# Fitting a minibinder to a DUF4318 protein

How can a helical binder grip a surface where greasy side chains lie among charges, polar groups and exposed backbone? Covering the nonpolar parts is usually favorable, but polar groups that lose their water need new partners. The target posing this problem is a DUF4318 domain-containing protein from Clostridium perfringens, possibly a single domain of it, and the site spans helices, strands and loops.

Target sequence: MSLSKVAKELNGVTSFKNRTLAIDLKSKPKTKEEFFQILERHCSTSNISLEYIEKDLPAIVKMNGVLNKAEISYYYDLTGVLVYAIKITEL

Starting binder, 89 residues: SREAELMRLSDAIKADIRAINGLRARLEATGDEGERARIRAQLKVHYKRLVANLTQFLARFPELRDTVRNIARNLFDGEGAEIMREIHQ

In silico complex, binder last:
């Protein structure tokens, strides 16, 4: 069994409901404005069109015409270190 | 062999991910505090084993780093984040 087949199988069993993207952050955004700047920078550098439907926390946005919810989230890595992220969930 | 170890670890990891997904769904569906406590205890067992297996997996197969990170982003959040904090106390 190849490494790429294993990766596909593990990702498949892990992600089963809605398409979700995460942007890992160095620290928790301190303001709504910081959150928007991070999201806008990500979209700009990734050549993703961004349109705000609700410019708040959480944000409702269109990304390349597809509706998403963007929110501040966190998870722990394997070593127990807290990682903040922007979690983007297709609606 | 390296291939046998890949298969063994991936199978164990898949089994724990499936168990965790099922238990998290049950946890969301029940309000009974006794049942929630029992489900959480079962989750902790699976999370401990998953962390151990993912740690070994990453050490042996560093090429799968992004896959391991994706697992953490999806499973070590919410209720899983609380369990991860307890595991690493």
């Amino acid at each position: 069994m190849s490494l790429s087949k294993v990766a596909k199988e593990l990702n498949g069993v892990t992600s089963f409901k809605n398409r979700t993207l995460a942007i890992d952050l160095k620290s928790k955004p301190k303001t709504k404005e910081e959150f928007f700047q991070i999201l806008e920078r990500h979209c700009s550098t990734s050549n993703i069109s961004l349109e705000y439907i609700e410019k708040d926390l959480p944000a409702i946005v269109k990304m390349n015409g597809v509706l998403n919810k963007a929110e501040i989230s966190y998870y722990y890595d394997l070593t127990g270190v807290l990682v903040y992220a922007i979690k983007i969930t297709e609606l | 062999s390296r291939e046998a170890e890949l298969m063994r670890l991936s199978d164990a990891i898949k089994a724990d991910i499936r168990a965790i997904n099922g238990l998290r769904a049950r946890l969301e569906a029940t309000g009974d505090e006794g049942e929630r406590a029992r489900i959480r205890a079962q989750l902790k067992v699976h999370y401990k084993r998953l962390v151990a297996n993912l740690t070994q997996f990453l050490a042996r197969f560093p090429e799968l780093r992004d896959t391991v990170r994706n697992i953490a982003r999806n499973l070590f959040d919410g209720e899983g984040a609380e369990i991860m904090r307890e595991i690493h106390q």

All structures here are models, and all binding effects are predicted from them rather than measured. Each round makes a substitution in the parent, the best binder so far, and is judged against it.

## Round 1: R73Q

Problem: Binder Arg73, in helix 3, lies against target Ala22 and Tyr75 and forms a salt bridge with target Asp24. What does glutamine do here?

Solution: The predicted effect is positive, and R73Q is carried forward. Gln73 keeps both nonpolar contacts and hydrogen-bonds to Asp24, while binder Phe61 leaves target Leu3. A shorter, neutral side chain may satisfy the aspartate at less cost in desolvation and flexibility.

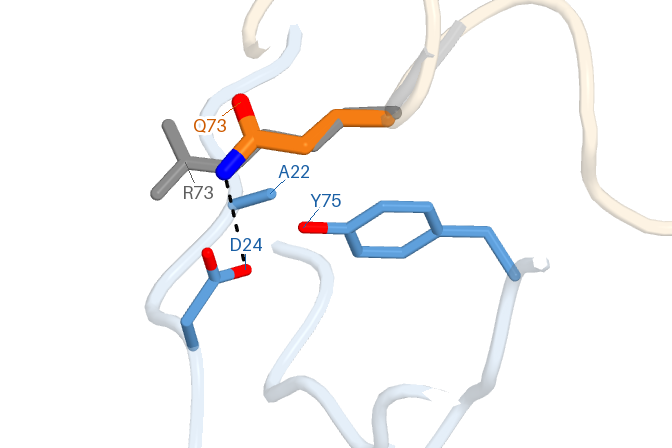
R73Q beside target Ala22, Asp24 and Tyr75, with the old side chain gray, the new one orange and target residues blue. Only one of the repeated predictions is pictured each time, with dashes for its possible hydrogen bonds; a bond that most other predictions lack is treated as absent in the text.

## Round 2: D77T

Problem: Asp77, in a binder loop, touches target Tyr75 and pairs with target Lys87. How does threonine compare?

Solution: Again the predicted effect is positive, so the parent becomes R73Q/D77T. Thr77 gives up the salt bridge, stays against Tyr75 and hydrogen-bonds to the backbone of target Tyr74. Binder Arg24 also reaches target Phe16. A bond to the strand's backbone probably holds this loop better than an ion pair with a mobile lysine.

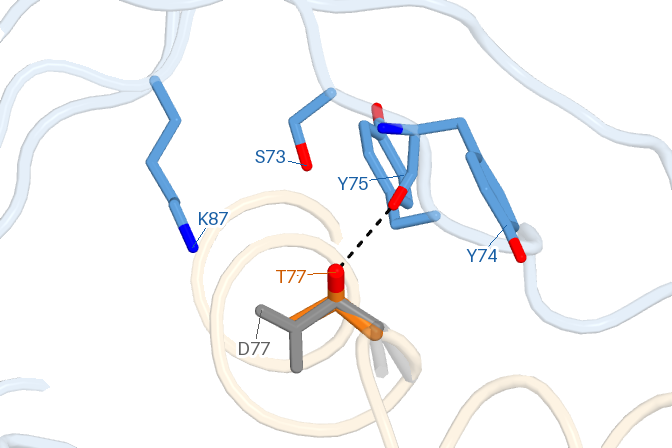
D77T with target Ser73, Tyr74, Tyr75 and Lys87.

## Round 3: L6T

Problem: Binder Leu6, in helix 1, rests against target Leu3 and Val6. What follows from a smaller, more polar threonine?

Solution: The predicted effect is neutral, and the parent stays. Thr6 touches target Met1 instead. Among other shifts, binder Phe57 reaches Val6 and binder Phe61 replaces Leu64 against Leu3, so neighbors may make up for the lost leucine.

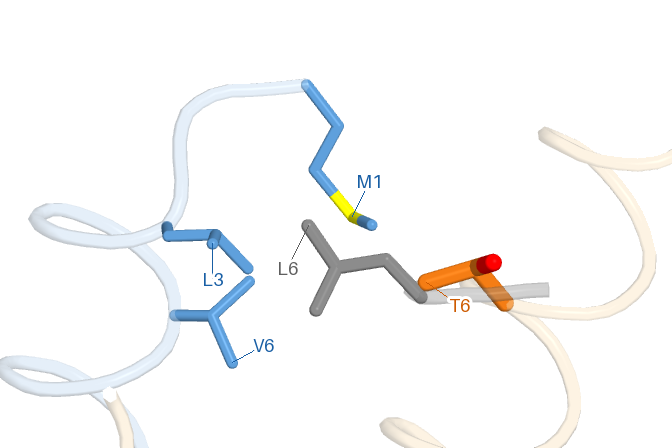
L6T near target Met1, Leu3 and Val6.

## Round 4: M84F

Problem: In helix 4, binder Met84 leans on target Tyr76. What happens with phenylalanine?

Solution: Predicted binding hardly moves, so Met84 remains. Phe84 touches Tyr76 and also target Gly80, but binder His88 loses contact with target Thr79 and Gly80. The gains and losses plausibly cancel.

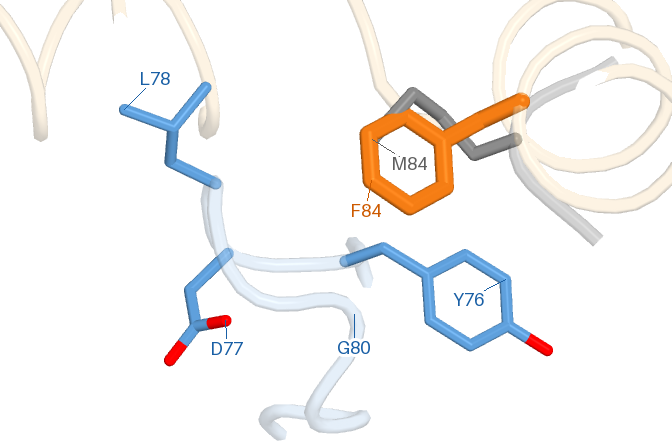
M84F alongside target Tyr76, Asp77, Leu78 and Gly80.

## Round 5: H88N

Problem: Binder His88, late in helix 4, hydrogen-bonds to the backbone of target Leu78 and covers target Thr79 and Gly80. How does asparagine fare?

Solution: The substitution is predicted to be neutral and is not kept. Asn88 only grazes Gly80. Losing these contacts without penalty suggests that the binder's tip contributes little.

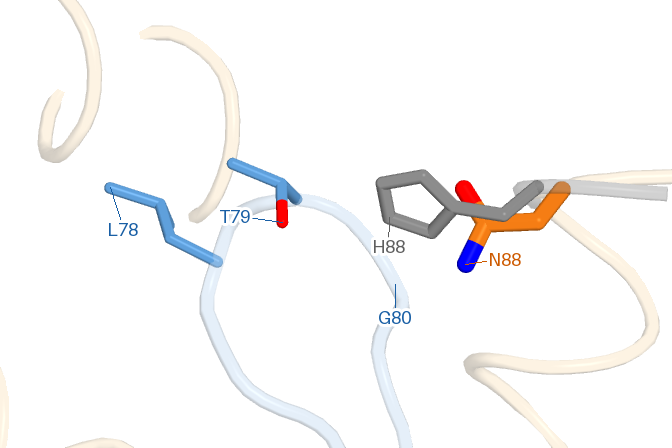
H88N at target Leu78, Thr79 and Gly80.

## Round 6: R85Y

Problem: In the parent, Arg85 of helix 4 hydrogen-bonds to target Tyr74 and Tyr76 and lies along the latter. What does tyrosine change?

Solution: No real change is predicted, and the parent stands. Tyr85 keeps the contact with Tyr76 but makes neither hydrogen bond. Those bonds may be dispensable, or the ring may compensate for them.

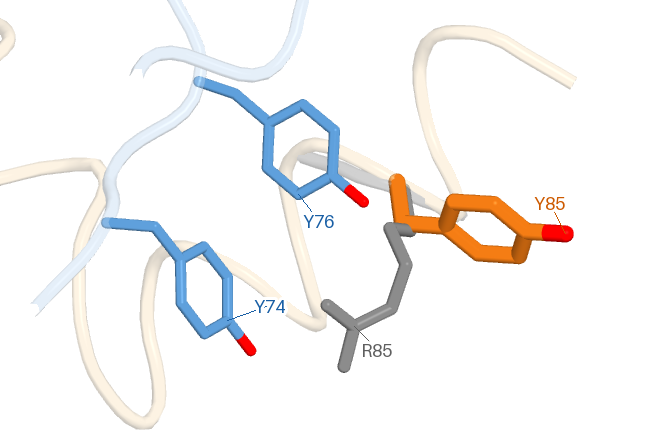
R85Y facing target Tyr74 and Tyr76.

## Round 7: M7R

Problem: Binder Met7, in helix 1, just brushes target Met1. What is the effect of arginine?

Solution: The predicted effect is negligible, leaving Met7 in place. Arg7 makes fuller contact with Met1, but chain ends are often mobile and probably offer little to grip.

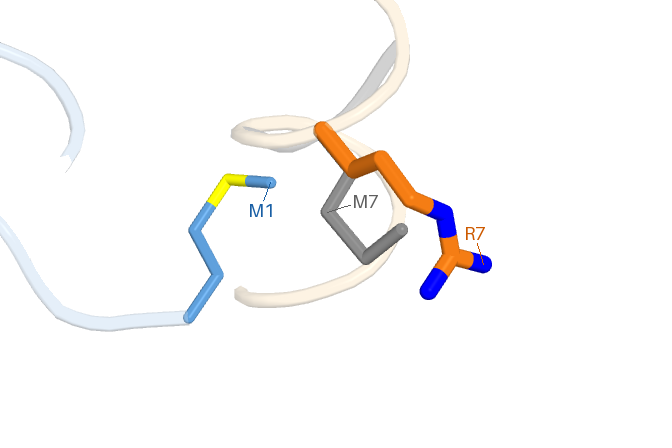
M7R next to target Met1.

## Round 8: L54M

Problem: Binder Leu54, in helix 2, meets target Leu78. How does methionine compare?

Solution: The two are level in predicted binding, so leucine stays. Met54 also meets Leu78, and binder Asn21 adds a hydrogen bond to the backbone of target Ser15. Either hydrophobic side chain seems able to cover the leucine.

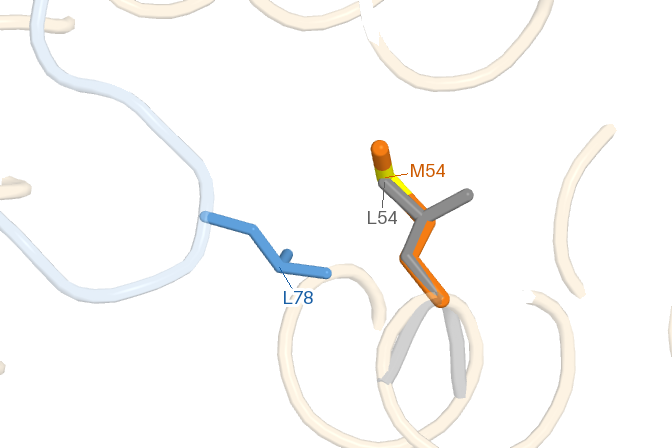
L54M with target Leu78.

## Round 9: N74L

Problem: Binder Asn74, in helix 3, sits against target Thr14. What results from leucine, similar in size but nonpolar?

Solution: The prediction is neutral, and the parent is unchanged. Leu74 touches both Thr14 and target Thr20, and binder Thr77 gains a hydrogen bond to target Ser73. Binder Arg24, however, leaves target Phe16, which may offset the gains.

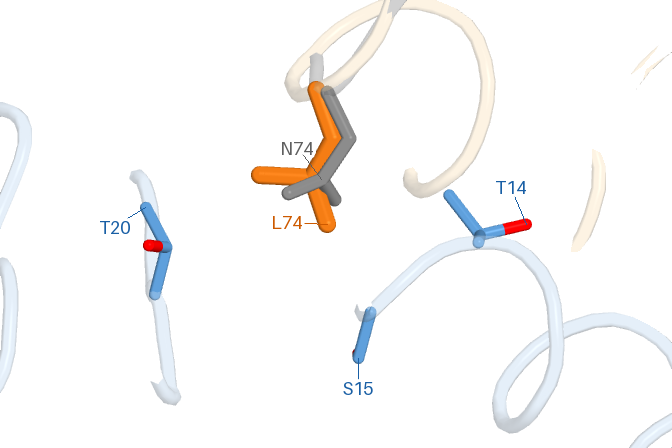
N74L near target Thr14, Ser15 and Thr20.

## Round 10: K14M

Problem: Binder Lys14, in helix 1, forms a salt bridge with target Glu9 and runs along target Leu10 and Val13. What happens with uncharged methionine?

Solution: The predicted effect is neither positive nor negative, and Lys14 is retained. Met14 touches the same residues without the salt bridge. The lysine's hydrocarbon stem may therefore matter more than its charge.

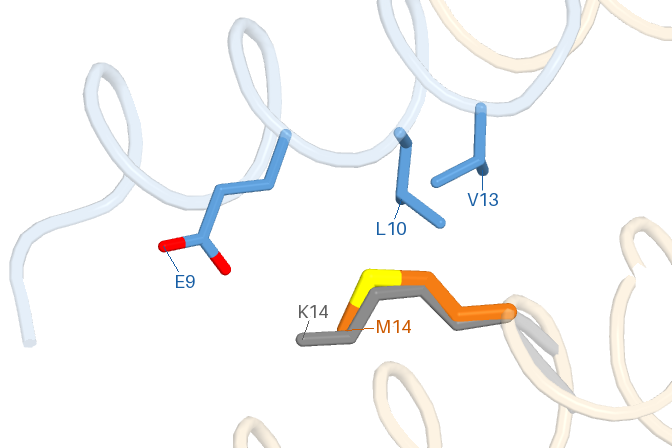
K14M across from target Glu9, Leu10 and Val13.

## Round 11: N70L

Problem: In helix 3, binder Asn70 hydrogen-bonds to target Asn11. How does leucine fare?

Solution: Modelled binding stays about the same, as does the parent. Leu70 rests against Asn11 without a hydrogen bond. Water competes well for amides, so the original bond may be worth no more than simple contact.

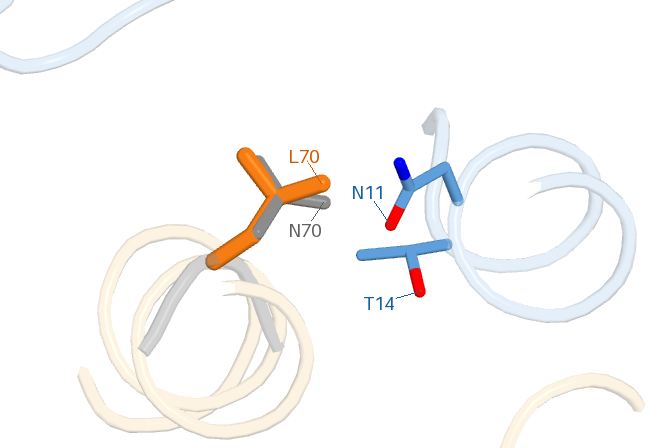
N70L beside target Asn11 and Thr14.

## Round 12: R85P

Problem: Binder Arg85 still lies along target Tyr76, hydrogen-bonding to it and to target Tyr74. What does proline do at this helix 4 position?

Solution: The predicted effect is negative, and the parent keeps arginine. Pro85 touches Tyr76 without the hydrogen bonds. Elsewhere, binder Arg24, Glu28 and His88 lose contact with target Phe16, Lys17 and Gly80, respectively. Since tyrosine drops the same hydrogen bonds harmlessly, the likelier cause is that proline, lacking a backbone NH, disturbs the helix.

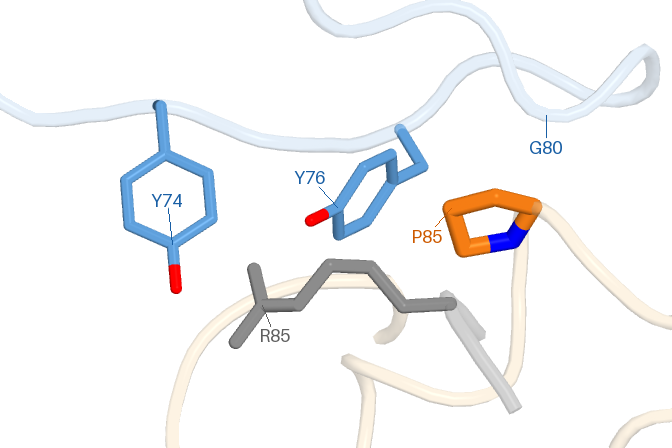
R85P with target Tyr74, Tyr76 and Gly80.

## Round 13: I17Y

Problem: Binder Ile17, in helix 1, makes a hydrophobic contact with target Val13. What follows from tyrosine?

Solution: A strongly negative effect is predicted, so Ile17 stays. Tyr17 touches Val13 and target Thr14 and hydrogen-bonds to the Val13 backbone. Binder Asn21 loses its own bond to that backbone, binder Arg24 leaves target Phe16, and the salt bridge from binder Glu28 to target Lys17 breaks. The bulky ring probably pries this stretch of helix 1 away.

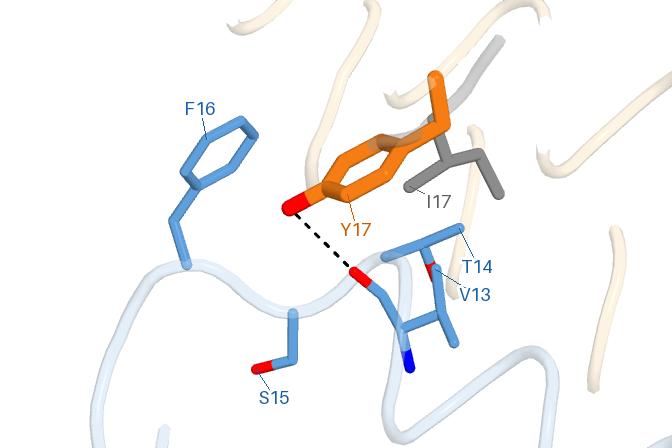
I17Y near target Val13, Thr14, Ser15 and Phe16.

## Round 14: T67V

Problem: Binder Thr67, in helix 3, nestles against target Ala7 and Leu10. What changes when valine replaces its hydroxyl with a methyl?

Solution: The predicted effect is neutral, and threonine remains. Val67 makes the same contacts, suggesting that the small, branched shape matters more than polarity.

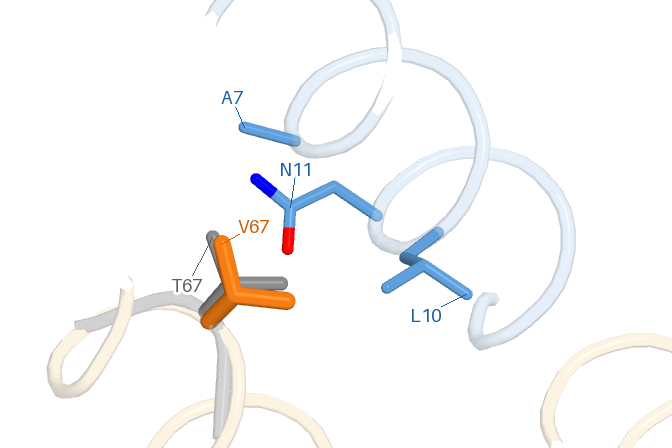
T67V facing target Ala7, Leu10 and Asn11.

## Round 15: N21Q

Problem: Binder Asn21, in helix 1, hydrogen-bonds to the backbone of target Val13 and touches target Phe16. How does glutamine, one methylene longer, compare?

Solution: Here the predicted effect is negative, and the substitution is dropped. Gln21 bonds to the backbone of both Val13 and target Thr14 but leaves Phe16. Binder Arg24 also loses Phe16, and binder Glu28 loses its salt bridge to target Lys17. The extra length likely holds the helix off this target loop, outweighing the added bond.

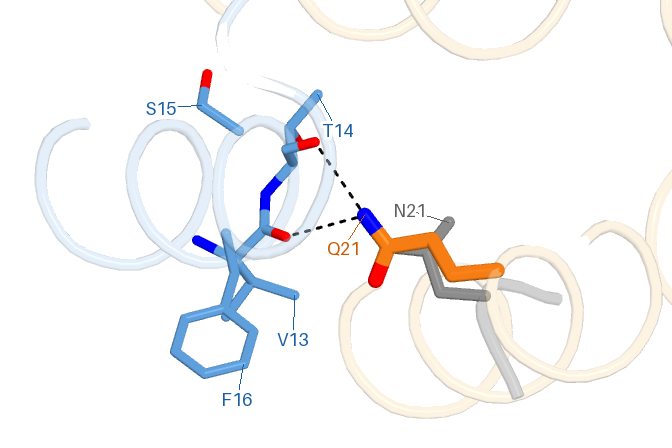
N21Q alongside target Val13, Thr14, Ser15 and Phe16.

## Round 16: V68W

Problem: Binder Val68, in helix 3, makes only glancing contact with target Leu78. What is the effect of tryptophan?

Solution: The prediction is strongly negative, and the parent keeps valine. Trp68 presses against Leu78, binder Ile71 reaches target Thr14, and no contact is lost, so the contacts do not explain the result. The large ring may crowd the binder's own helices.

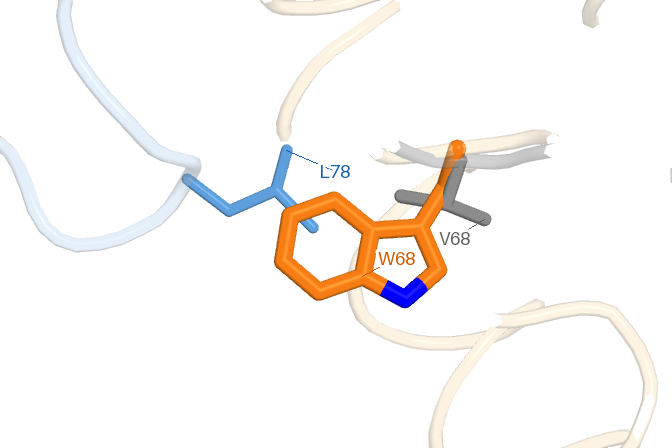
V68W next to target Leu78.

## Round 17: R85W

Problem: What happens when tryptophan replaces binder Arg85, the helix 4 residue that lies along target Tyr76 and hydrogen-bonds to it and to target Tyr74?

Solution: Predicted binding is essentially unchanged, and Arg85 stays. Like tyrosine, Trp85 keeps the Tyr76 contact without the hydrogen bonds. The position apparently accepts varied large side chains, provided the helix is undisturbed.

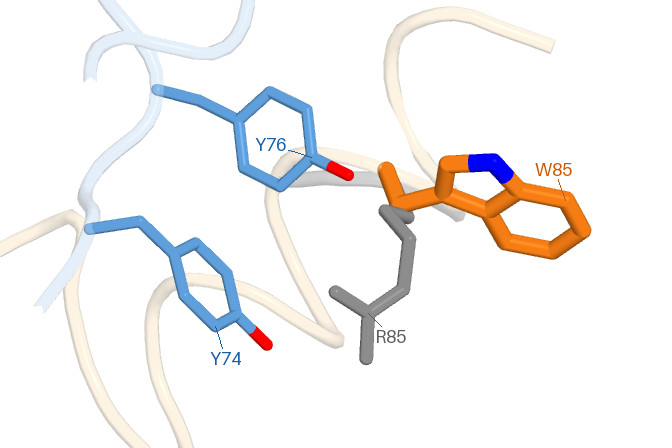
R85W beside target Tyr74 and Tyr76.

## Round 18: E63Y

Problem: Glu63, in a binder loop, touches target Leu3. How does tyrosine fare?

Solution: The predicted effect is neutral, so the parent stands. Tyr63 also touches Leu3, and binder Ile71 reaches target Thr14. This loop position may be too exposed to benefit from a ring.

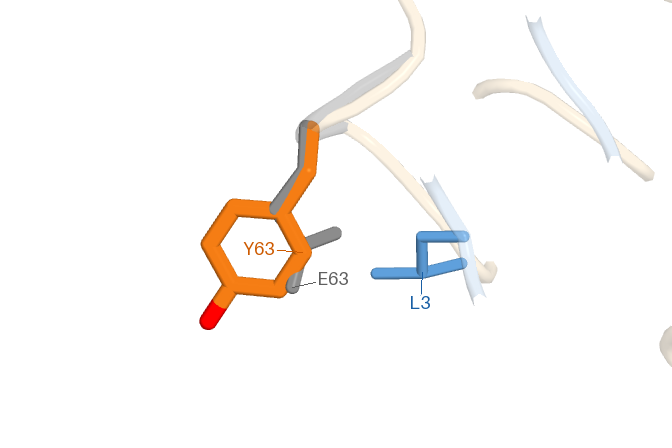
E63Y with target Leu3.

## The resulting design

The best design overall is R73Q/D77T. Its modelled interface is confident, and its predicted binding is far better than that of the starting binder.

Final sequence: SREAELMRLSDAIKADIRAINGLRARLEATGDEGERARIRAQLKVHYKRLVANLTQFLARFPELRDTVRNIAQNLFTGEGAEIMREIHQ

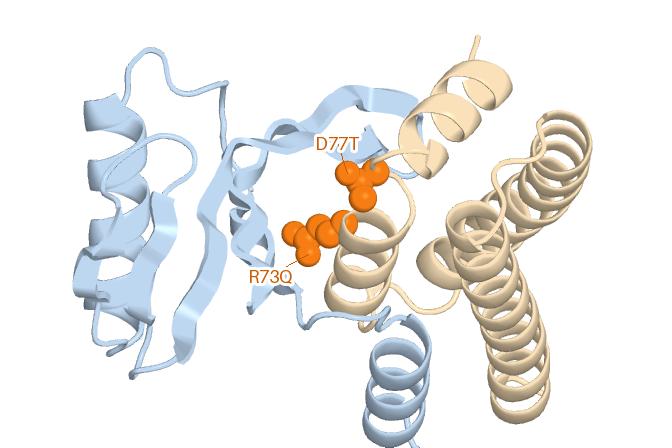
The whole final complex, with the target pale blue, the binder pale orange and the side chains that differ from the start as orange spheres.

## What this target wants from a binder

Along the target's strands, the predictions favor compact, neutral hydrogen-bonding side chains over the original charged ones: binder Gln73 for target Asp24 and binder Thr77 for the Tyr74 backbone, both resting against target Tyr75. Between them, binder Phe76, which is never varied, pairs backbone to backbone with target Tyr76.

Around target Val13 and Phe16, the predictions favor a close fit, with a compact hydrophobic residue such as Ile17 and the short amide of Asn21 on the binder. Binder Arg24 and Glu28 extend this contact to target Phe16 and Lys17.

Elsewhere the modelled interface is more forgiving. Binder position 14 accepts lysine or methionine along target Leu10, position 67 threonine or valine, position 54 leucine or methionine, and position 85 arginine or a large aromatic. The substitutions tried at binder positions 6, 7, 63, 70, 74, 84 and 88 make little predicted difference.

The predictions disfavor bulky rings at binder positions 17 and 68, a longer amide at 21 and proline at 85. They favor preserving the fit of the helices over adding a contact that displaces its neighbors.